User: The target is a universal stress protein from Alteromonadaceae: MYKKVLIAIDTTPEAKQVLDVALNNEAVKGATFQLLHATELPGPAMSAYTGYDFNFDFERIHTAAREKIVELTKGSAIEDSAIHVKTGMAADLIVDMAKEMGADLIVVGSHGRHGIRLLLGSTANSVLHHAPCDVLAVRIKD

The starting design is a 64-residue minibinder: SMTEEEQLEQLAREIRQNAEAIKEKLKNAESISEEMKEEIRRFINAFVDAYLPLIEDAIRELRQ

This is the structural model for those sequences.
Amino acid sequence: MYKKVLIAIDTTPEAKQVLDVALNNEAVKGATFQLLHATELPGPAMSAYTGYDFNFDFERIHTAAREKIVELTKGSAIEDSAIHVKTGMAADLIVDMAKEMGADLIVVGSHGRHGIRLLLGSTANSVLHHAPCDVLAVRIKD
Amino acid sequence: SMTEEEQLEQLAREIRQNAEAIKEKLKNAESISEEMKEEIRRFINAFVDAYLPLIEDAIRELRQ
């Protein structure tokens, strides 16, 4: 039985499959949950590679992402105080938060393919190789 | 001064235009490996797929 579960999701409708699997698993009965969305934004490294200066309203994007995550979790066991939206590299944020909270299970999607196909392979792989605890990779149906 | 709707419309245009501009620059970037170019394309596609629909939804909600 897991006691402290970290769920990582993106903003796509398929994220609901990850949530449903995580919240309805018998192994997490009675657990506390924290939920993380990593907002991976283009930054200075991307500008250096491409020579292109990004000038997006990243704060508005971050706000829109949080609103979507709150919508996806409405009516679930996930309280608003357990929702975290952080800017950064997804795998690093997931592993760091799992360590900080003392998580005994990390739940991620195996096909969070909305543009992170290589990185989902590498995000899920990096989480699996660096996690301080068990990892459940939820297969997302296309 | 721009309305909230006009600001969101500008953001949606910027996301689309910047994504296409980057992909175009990568075609001619001889100093970047093909593996790195593909990683950059996948990142930009992921960014657009994740966030452009959210901005478009916000515009639709304002128009209701």

How does it sit?

Reply: Every structure and binding outcome here is computed, with none measured. The binder lays two helices against the target. The first runs along target Y52, F54 and F56 in a loop and reaches R60 and I61 in the following helix. The second meets target M46 and Y49 in a helix, loop residues E40 to P42, and H37 and T39 in a strand. Each design is compared with the reference, the best so far, which begins as this sequence.

User: What do the binder mutations L8→Q and F43→L do?

Reply: L8 rests against target R60, and F43 against target E40, L41, P42 and M46. The pair is computed to be strongly unfavorable. Q8 hydrogen-bonds to R60, but L43 keeps only M46. Leucine probably cannot span the patch the ring covers, though neither mutation is tested alone.

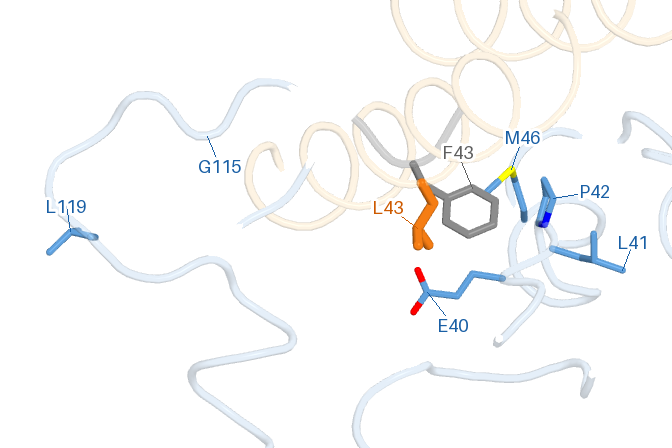
F43→L beside target E40, L41, P42 and M46, with the old side chain gray, the new one orange and target residues blue. Each close-up shows one of several predicted models, with close polar atoms joined by dashes; the text counts only contacts that most of the models share.

User: What about A46→Q with I55→V?

Reply: Binder A46 has no steady partner, and I55 just grazes target A64. This design is computed to be unfavorable. Neither new residue holds a lasting contact, and target A65 passes from binder Y51 to L54. These small shifts do not clearly explain the result.

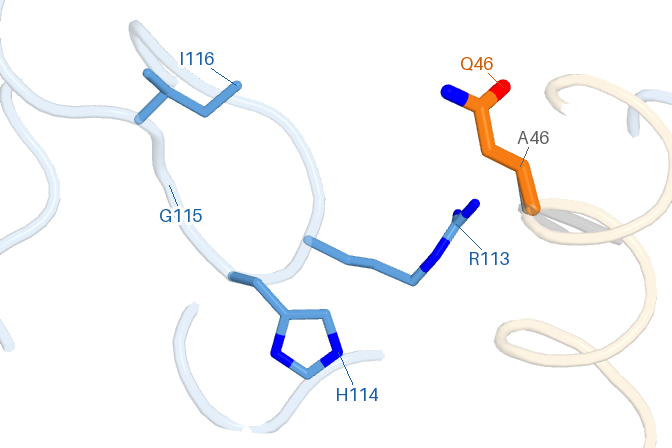
A46→Q near target R113, H114, G115 and I116.

User: And I44→K with Y51→F?

Reply: I44 leans on target F54, while Y51 hydrogen-bonds to target H37 and touches T39, I61 and A65. Together the mutations are computed to be highly unfavorable, and the binder cannot be placed reliably. Lysine brings charge to a nonpolar contact, and phenylalanine lacks the hydroxyl for H37. Either could be responsible.

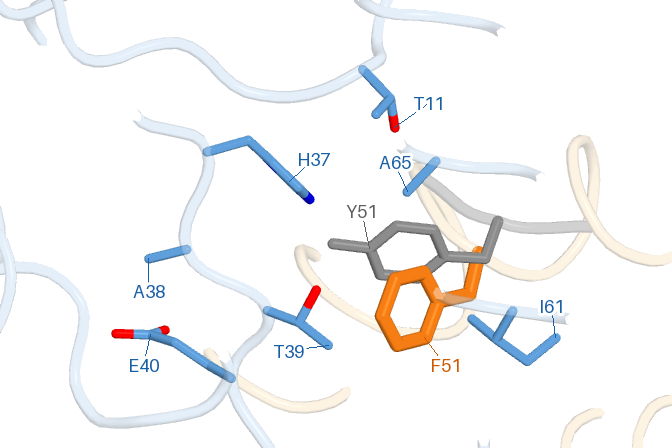
Y51→F among target H37, T39, I61 and A65.

User: How do M36→L and L54→K fare?

Reply: M36 touches target Y49, and L54 lies against target T11, A64 and K68. The outcome is computed to be very unfavorable, with no dependable pose. A lysine near target K68 could be repelled, while the part played by L36 is unknown.

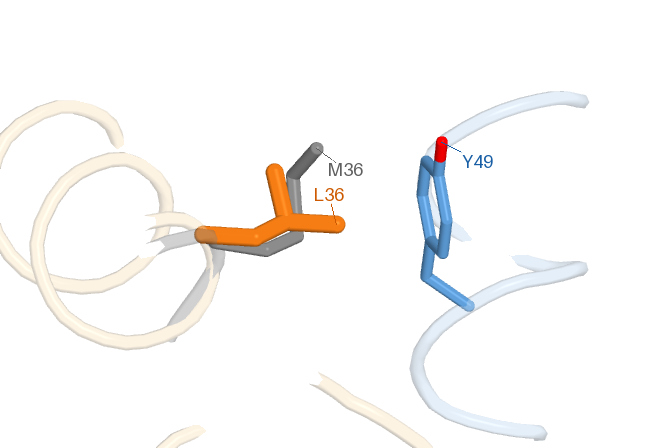
M36→L near target Y49, with the variant laid onto the reference pose.

User: Suppose we take E14→H and F47→M.

Reply: E14 meets target F56, and F47 nestles among target L41, P42, F56 and I61. This combination is computed to be strongly unfavorable. The binder shifts, H14 has no steady partner, and M47 retains only P42. A new salt bridge from binder D57 to target K68 does not compensate, plausibly because the ring anchors a central nonpolar patch.

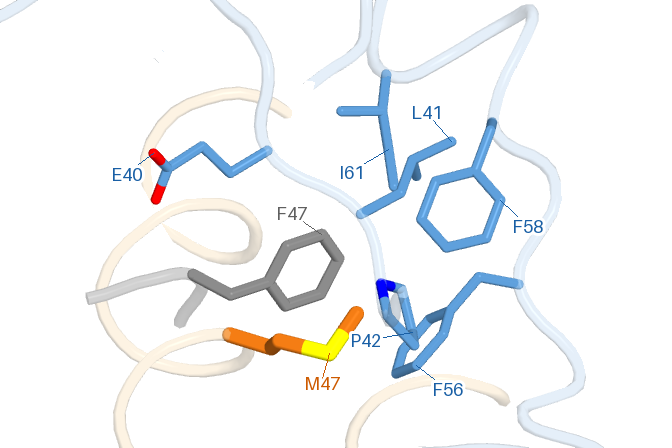
F47→M with target L41, P42, F56 and I61.

User: What happens with L11→E and F47→V?

Reply: L11 contacts target F56, D57, R60 and I61, the first and last of which also touch binder F47. The change is computed to be unfavorable by a wide margin, leaving the pose uncertain. Glutamate would put charge beside nonpolar side chains and target D57, and valine cannot reach as far as the ring.

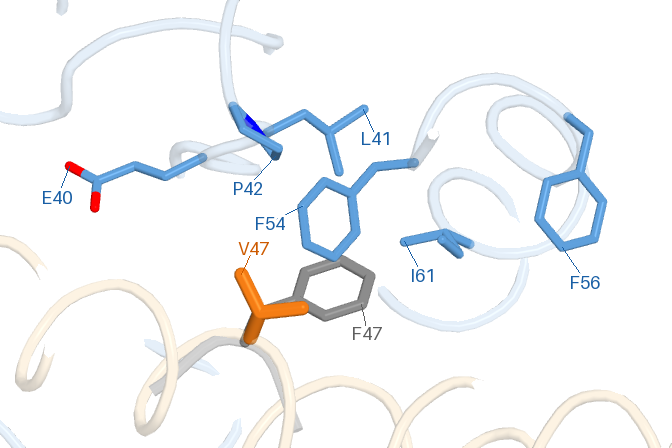
F47→V beside target L41, P42, F56 and I61.

User: And I44→V with F47→S?

Reply: These replace the contact with target F54 and the ring between target L41, P42, F56 and I61. The design is computed to be unfavorable. V44 loses steady contact, S47 only brushes target E40 and P42, and binder Y51 trades its hydrogen bond to target H37 for one to the E40 backbone. Lost nonpolar packing is a likely cost, but the contacts do not explain why this fares less badly than the designs with M47 or V47.

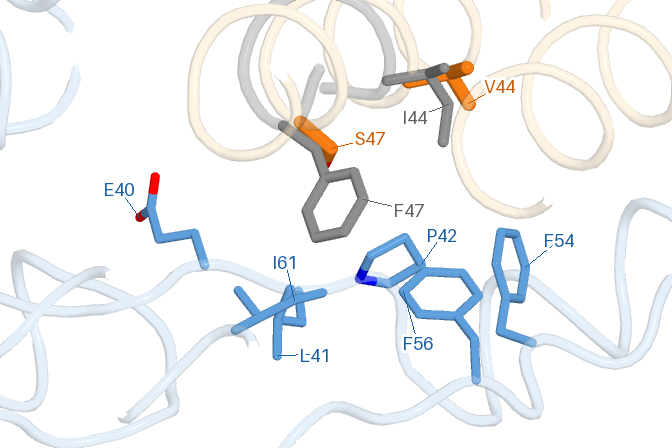
F47→S and I44→V near target L41, P42, F54, F56 and I61.

User: What do L11→K and I22→M give?

Reply: L11 lies along target F56, D57, R60 and I61, and I22 touches target Y52 and F54. They are computed to be highly unfavorable, and no trustworthy arrangement emerges. Both charges at binder position 11 have now accompanied large setbacks, suggesting a preference for nonpolar side chains, although M22 may contribute.

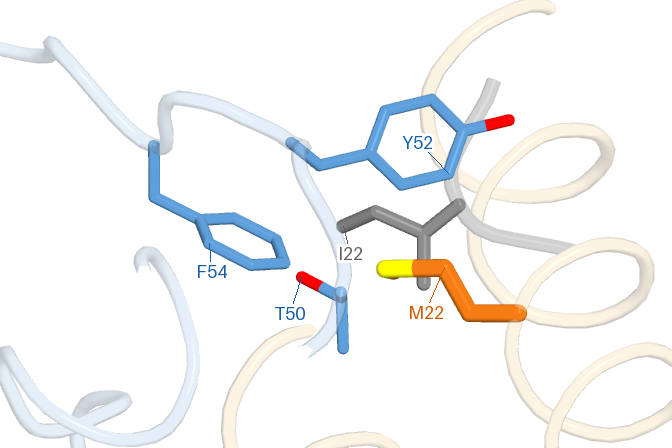
I22→M beside target T50, Y52 and F54.

User: How about L11→A and I22→V?

Reply: Again the old residues meet target F56, D57, R60 and I61, and target Y52 and F54. This pair is computed to be about neutral, so the reference stays. A11 merely skims D57 and R60, while V22 keeps its partners and adds target T50. Binder I15 also reaches target I61. Leucine's bulk may be dispensable at position 11, or gains elsewhere may offset its loss.

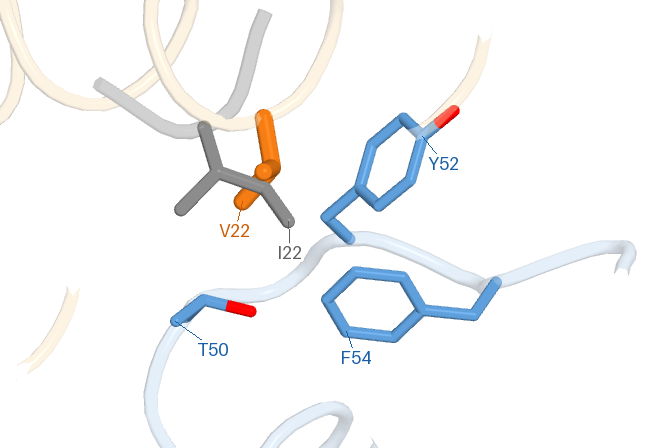
I22→V with target T50, Y52 and F54.

User: And L11→N with K25→N?

Reply: L11 covers the target patch from F56 to I61, and K25 lies against target Y52. The result is computed to be strongly unfavorable, without a credible pose. Asparagine may be too polar at position 11 and too short to replace lysine's contact with the tyrosine ring.

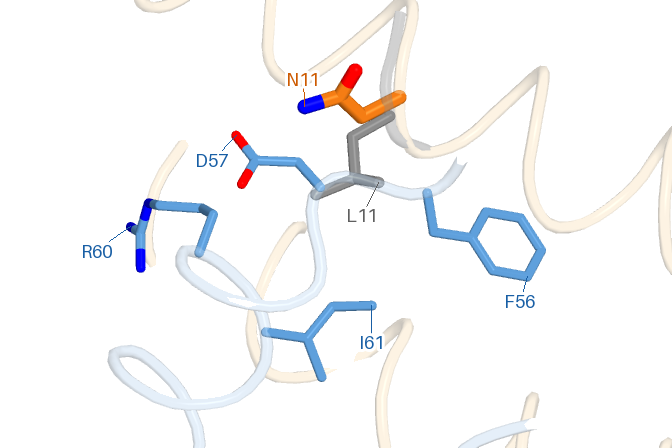
L11→N near target F56, D57, R60 and I61, with the variant laid onto the reference pose.

User: What of A50→K and L54→K?

Reply: A50 makes a backbone hydrogen bond with target T11, and L54 contacts target T11, A64 and K68. The two lysines are computed to be very unfavorable, and the binder's placement becomes unclear. Crowding near T11 and repulsion from K68 are both plausible. K54 has appeared with different partners to similar effect, which casts suspicion on it.

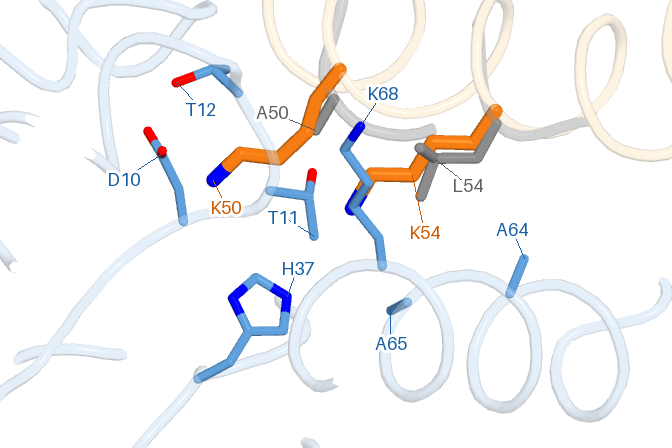
L54→K and A50→K near target T11, A64 and K68, with the variant laid onto the reference pose.

User: What follows from F43→G and L54→I?

Reply: F43 covers target E40 to P42 and M46, while L54 meets target T11, A64 and K68. This design is computed to be heavily unfavorable. G43 makes no steady contact, and I54 exchanges K68 for target A65. Glycine removes the ring and tends to destabilize helices, making it the likelier cause.

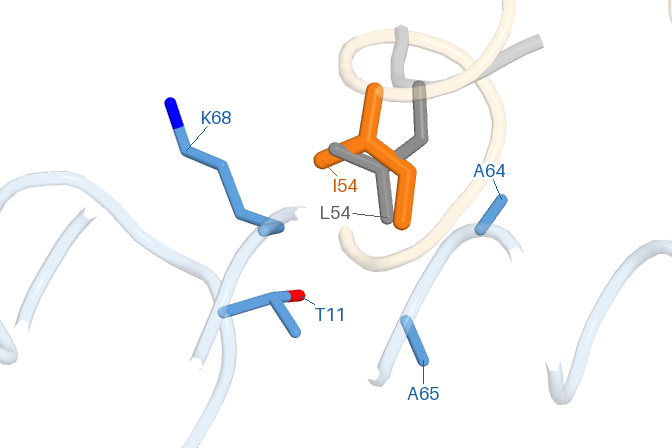
L54→I among target T11, A64, A65 and K68.

User: How do N18→H and I22→F fare?

Reply: N18 hydrogen-bonds to target Y52 and touches F56, and I22 meets target Y52 and F54. The pair is computed to be favorable and becomes the reference. H18 keeps the hydrogen bond and adds F54, while F22 extends to target M46 and T50. Binder M36 loses target Y49, and A50 loses its bond to target T11. The rings probably cover this aromatic stretch more fully, though the credit cannot be divided.

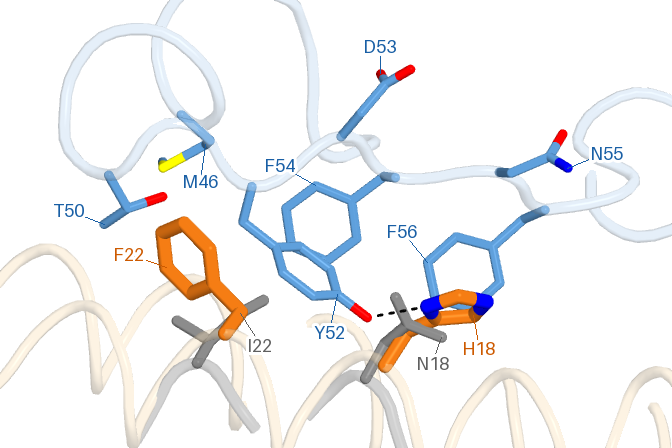
I22→F and N18→H with target M46, T50, Y52, F54 and F56.

User: On that reference, what about F43→A and Y51→I?

Reply: F43 spans target E40 to P42 and M46, and Y51 bonds to target H37 while touching T39, I61 and A65. Replacing them is computed to be unfavorable. A43 hardly reaches M46, and I51 keeps only I61. New polar links, from binder Q7 to target R60 and binder D57 to target K68, apparently cannot make up for the missing rings.

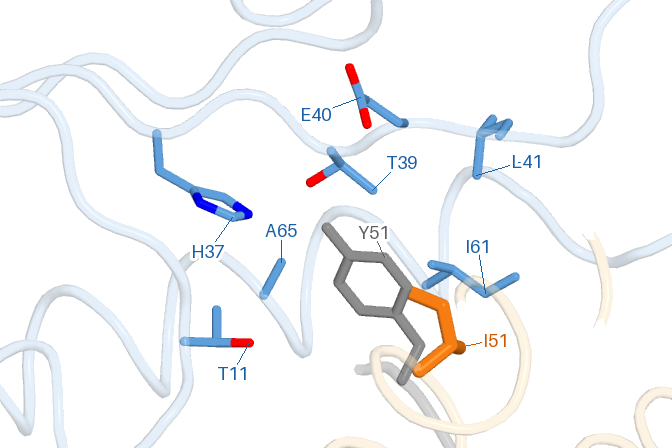
Y51→I near target H37, T39, I61 and A65.

User: And I15→A with I55→F?

Reply: I15 contacts target F56 and I61, and I55 lightly touches target R60 and A64. A large unfavorable change is computed. A15 keeps only F56, F55 moves onto I61, and binder Y51 loses its hydrogen bond to target H37. Redistributing bulk around I61 may disturb the neighboring contacts.

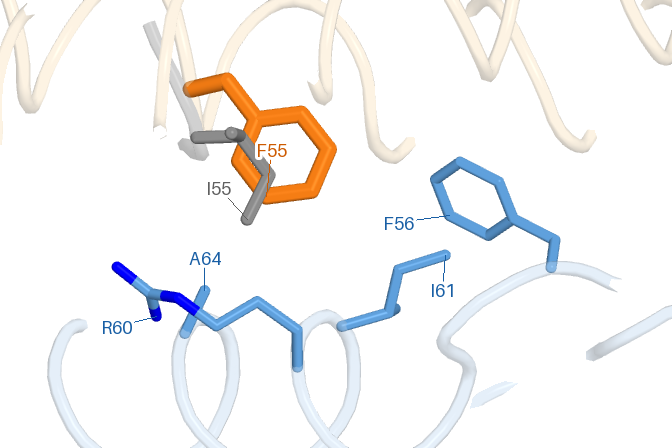
I55→F beside target F56, R60, I61 and A64.

User: What do I15→F and A58→F do?

Reply: I15 rests on target F56 and I61, and A58 grazes target R60. These mutations are computed to be strongly unfavorable. F15 keeps the same partners, F58 reaches target A64 and E67, and binder L11 loses target D57. The contacts do not account for so large an effect, though the rings might strain the fit.

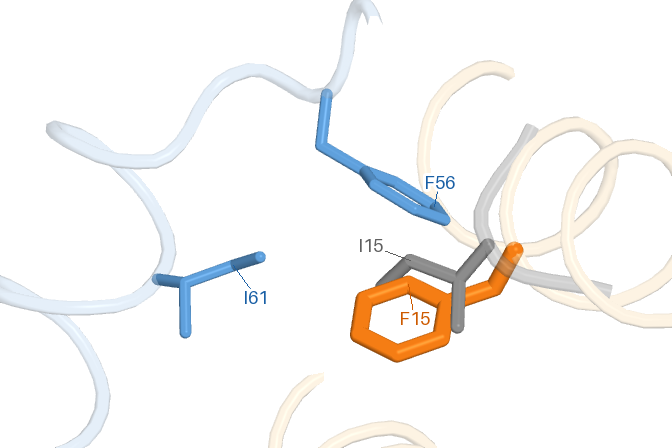
I15→F with target F56 and I61.

User: How about K25→H and I40→L?

Reply: In the reference, K25 touches target T50 and Y52, and I40 touches target M46 and Y49. This design is computed to be favorable, and both mutations carry forward into the new reference. H25 hydrogen-bonds to the T50 backbone while staying against Y52. L40 adds T50, as does binder I32, and binder M36 regains Y49. Together they seem to enclose this target helix more snugly, although binder H18 lets go of target F54.

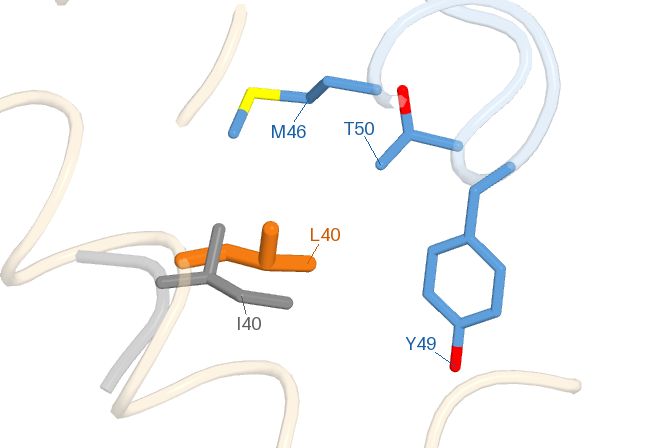
I40→L beside target M46, Y49 and T50.

User: And H25→I with I32→S?

Reply: H25 bonds to the target T50 backbone and touches Y52, while I32, in the binder's loop, meets target Y49 and T50. The swap is computed to be very unfavorable. The pose moves, I25 keeps only T50, without the hydrogen bond, and S32 scarcely touches Y49. Losing both the polar link and the nonpolar cover probably loosens this end.

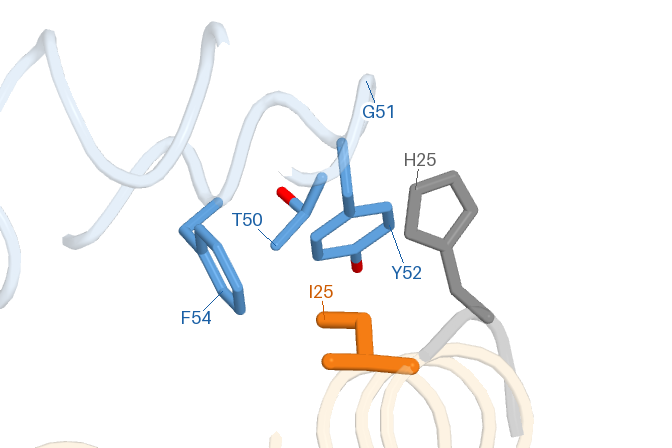
H25→I near target T50, G51, Y52 and F54.

User: What happens with F43→H and I44→E?

Reply: F43 lies over target E40, L41, P42 and M46, and I44 now touches target P42 and F54. The outcome is computed to be strongly unfavorable. H43 retains only M46, and E44 only F54. A more polar ring and a carboxylate probably suit this largely nonpolar surface poorly.

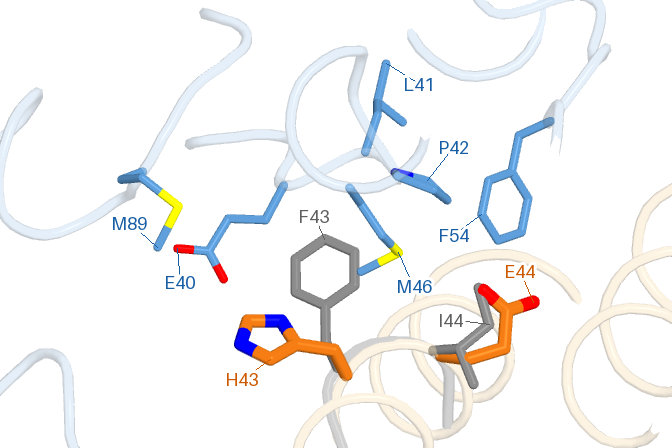
F43→H and I44→E with target E40, L41, P42, M46 and F54.

User: Which design is best overall, and what does this target want?

Reply: The best carries N18→H, I22→F, K25→H and I40→L, and is computed to be far more favorable than the start, with a confidently predicted interface: SMTEEEQLEQLAREIRQHAEAFKEHLKNAESISEEMKEELRRFINAFVDAYLPLIEDAIRELRQ

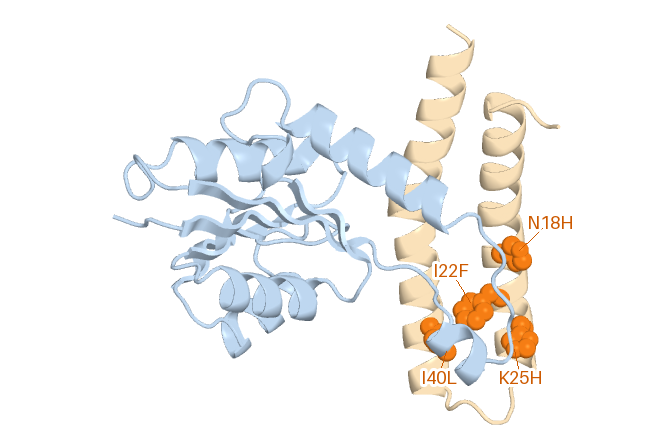
The final complex, with the target pale blue, the binder pale orange and side chains that differ from the start as orange spheres.

The predictions favor keeping binder F43 and F47 over the nonpolar surface around target L41 and P42, with I44 against target F54. They favor Y51 for its hydrogen bond to target H37, and L54 by target A64 and K68. Isoleucine at binder position 15 is preferred, while position 11 appears to accept leucine or alanine.

The predicted gains lie along target M46 to F56. There, binder H18 and H25 combine rings with hydrogen bonds, to target Y52 and the T50 backbone, while F22, I32 and L40 supply nonpolar cover.

Because the mutations come in pairs, each preference is an inference. The predictions argue against polar or charged side chains at binder positions 11, 44 and 54, against replacing the rings at 43, 47 and 51, and against adding bulk around 15, 55 and 58 simply to make more contact.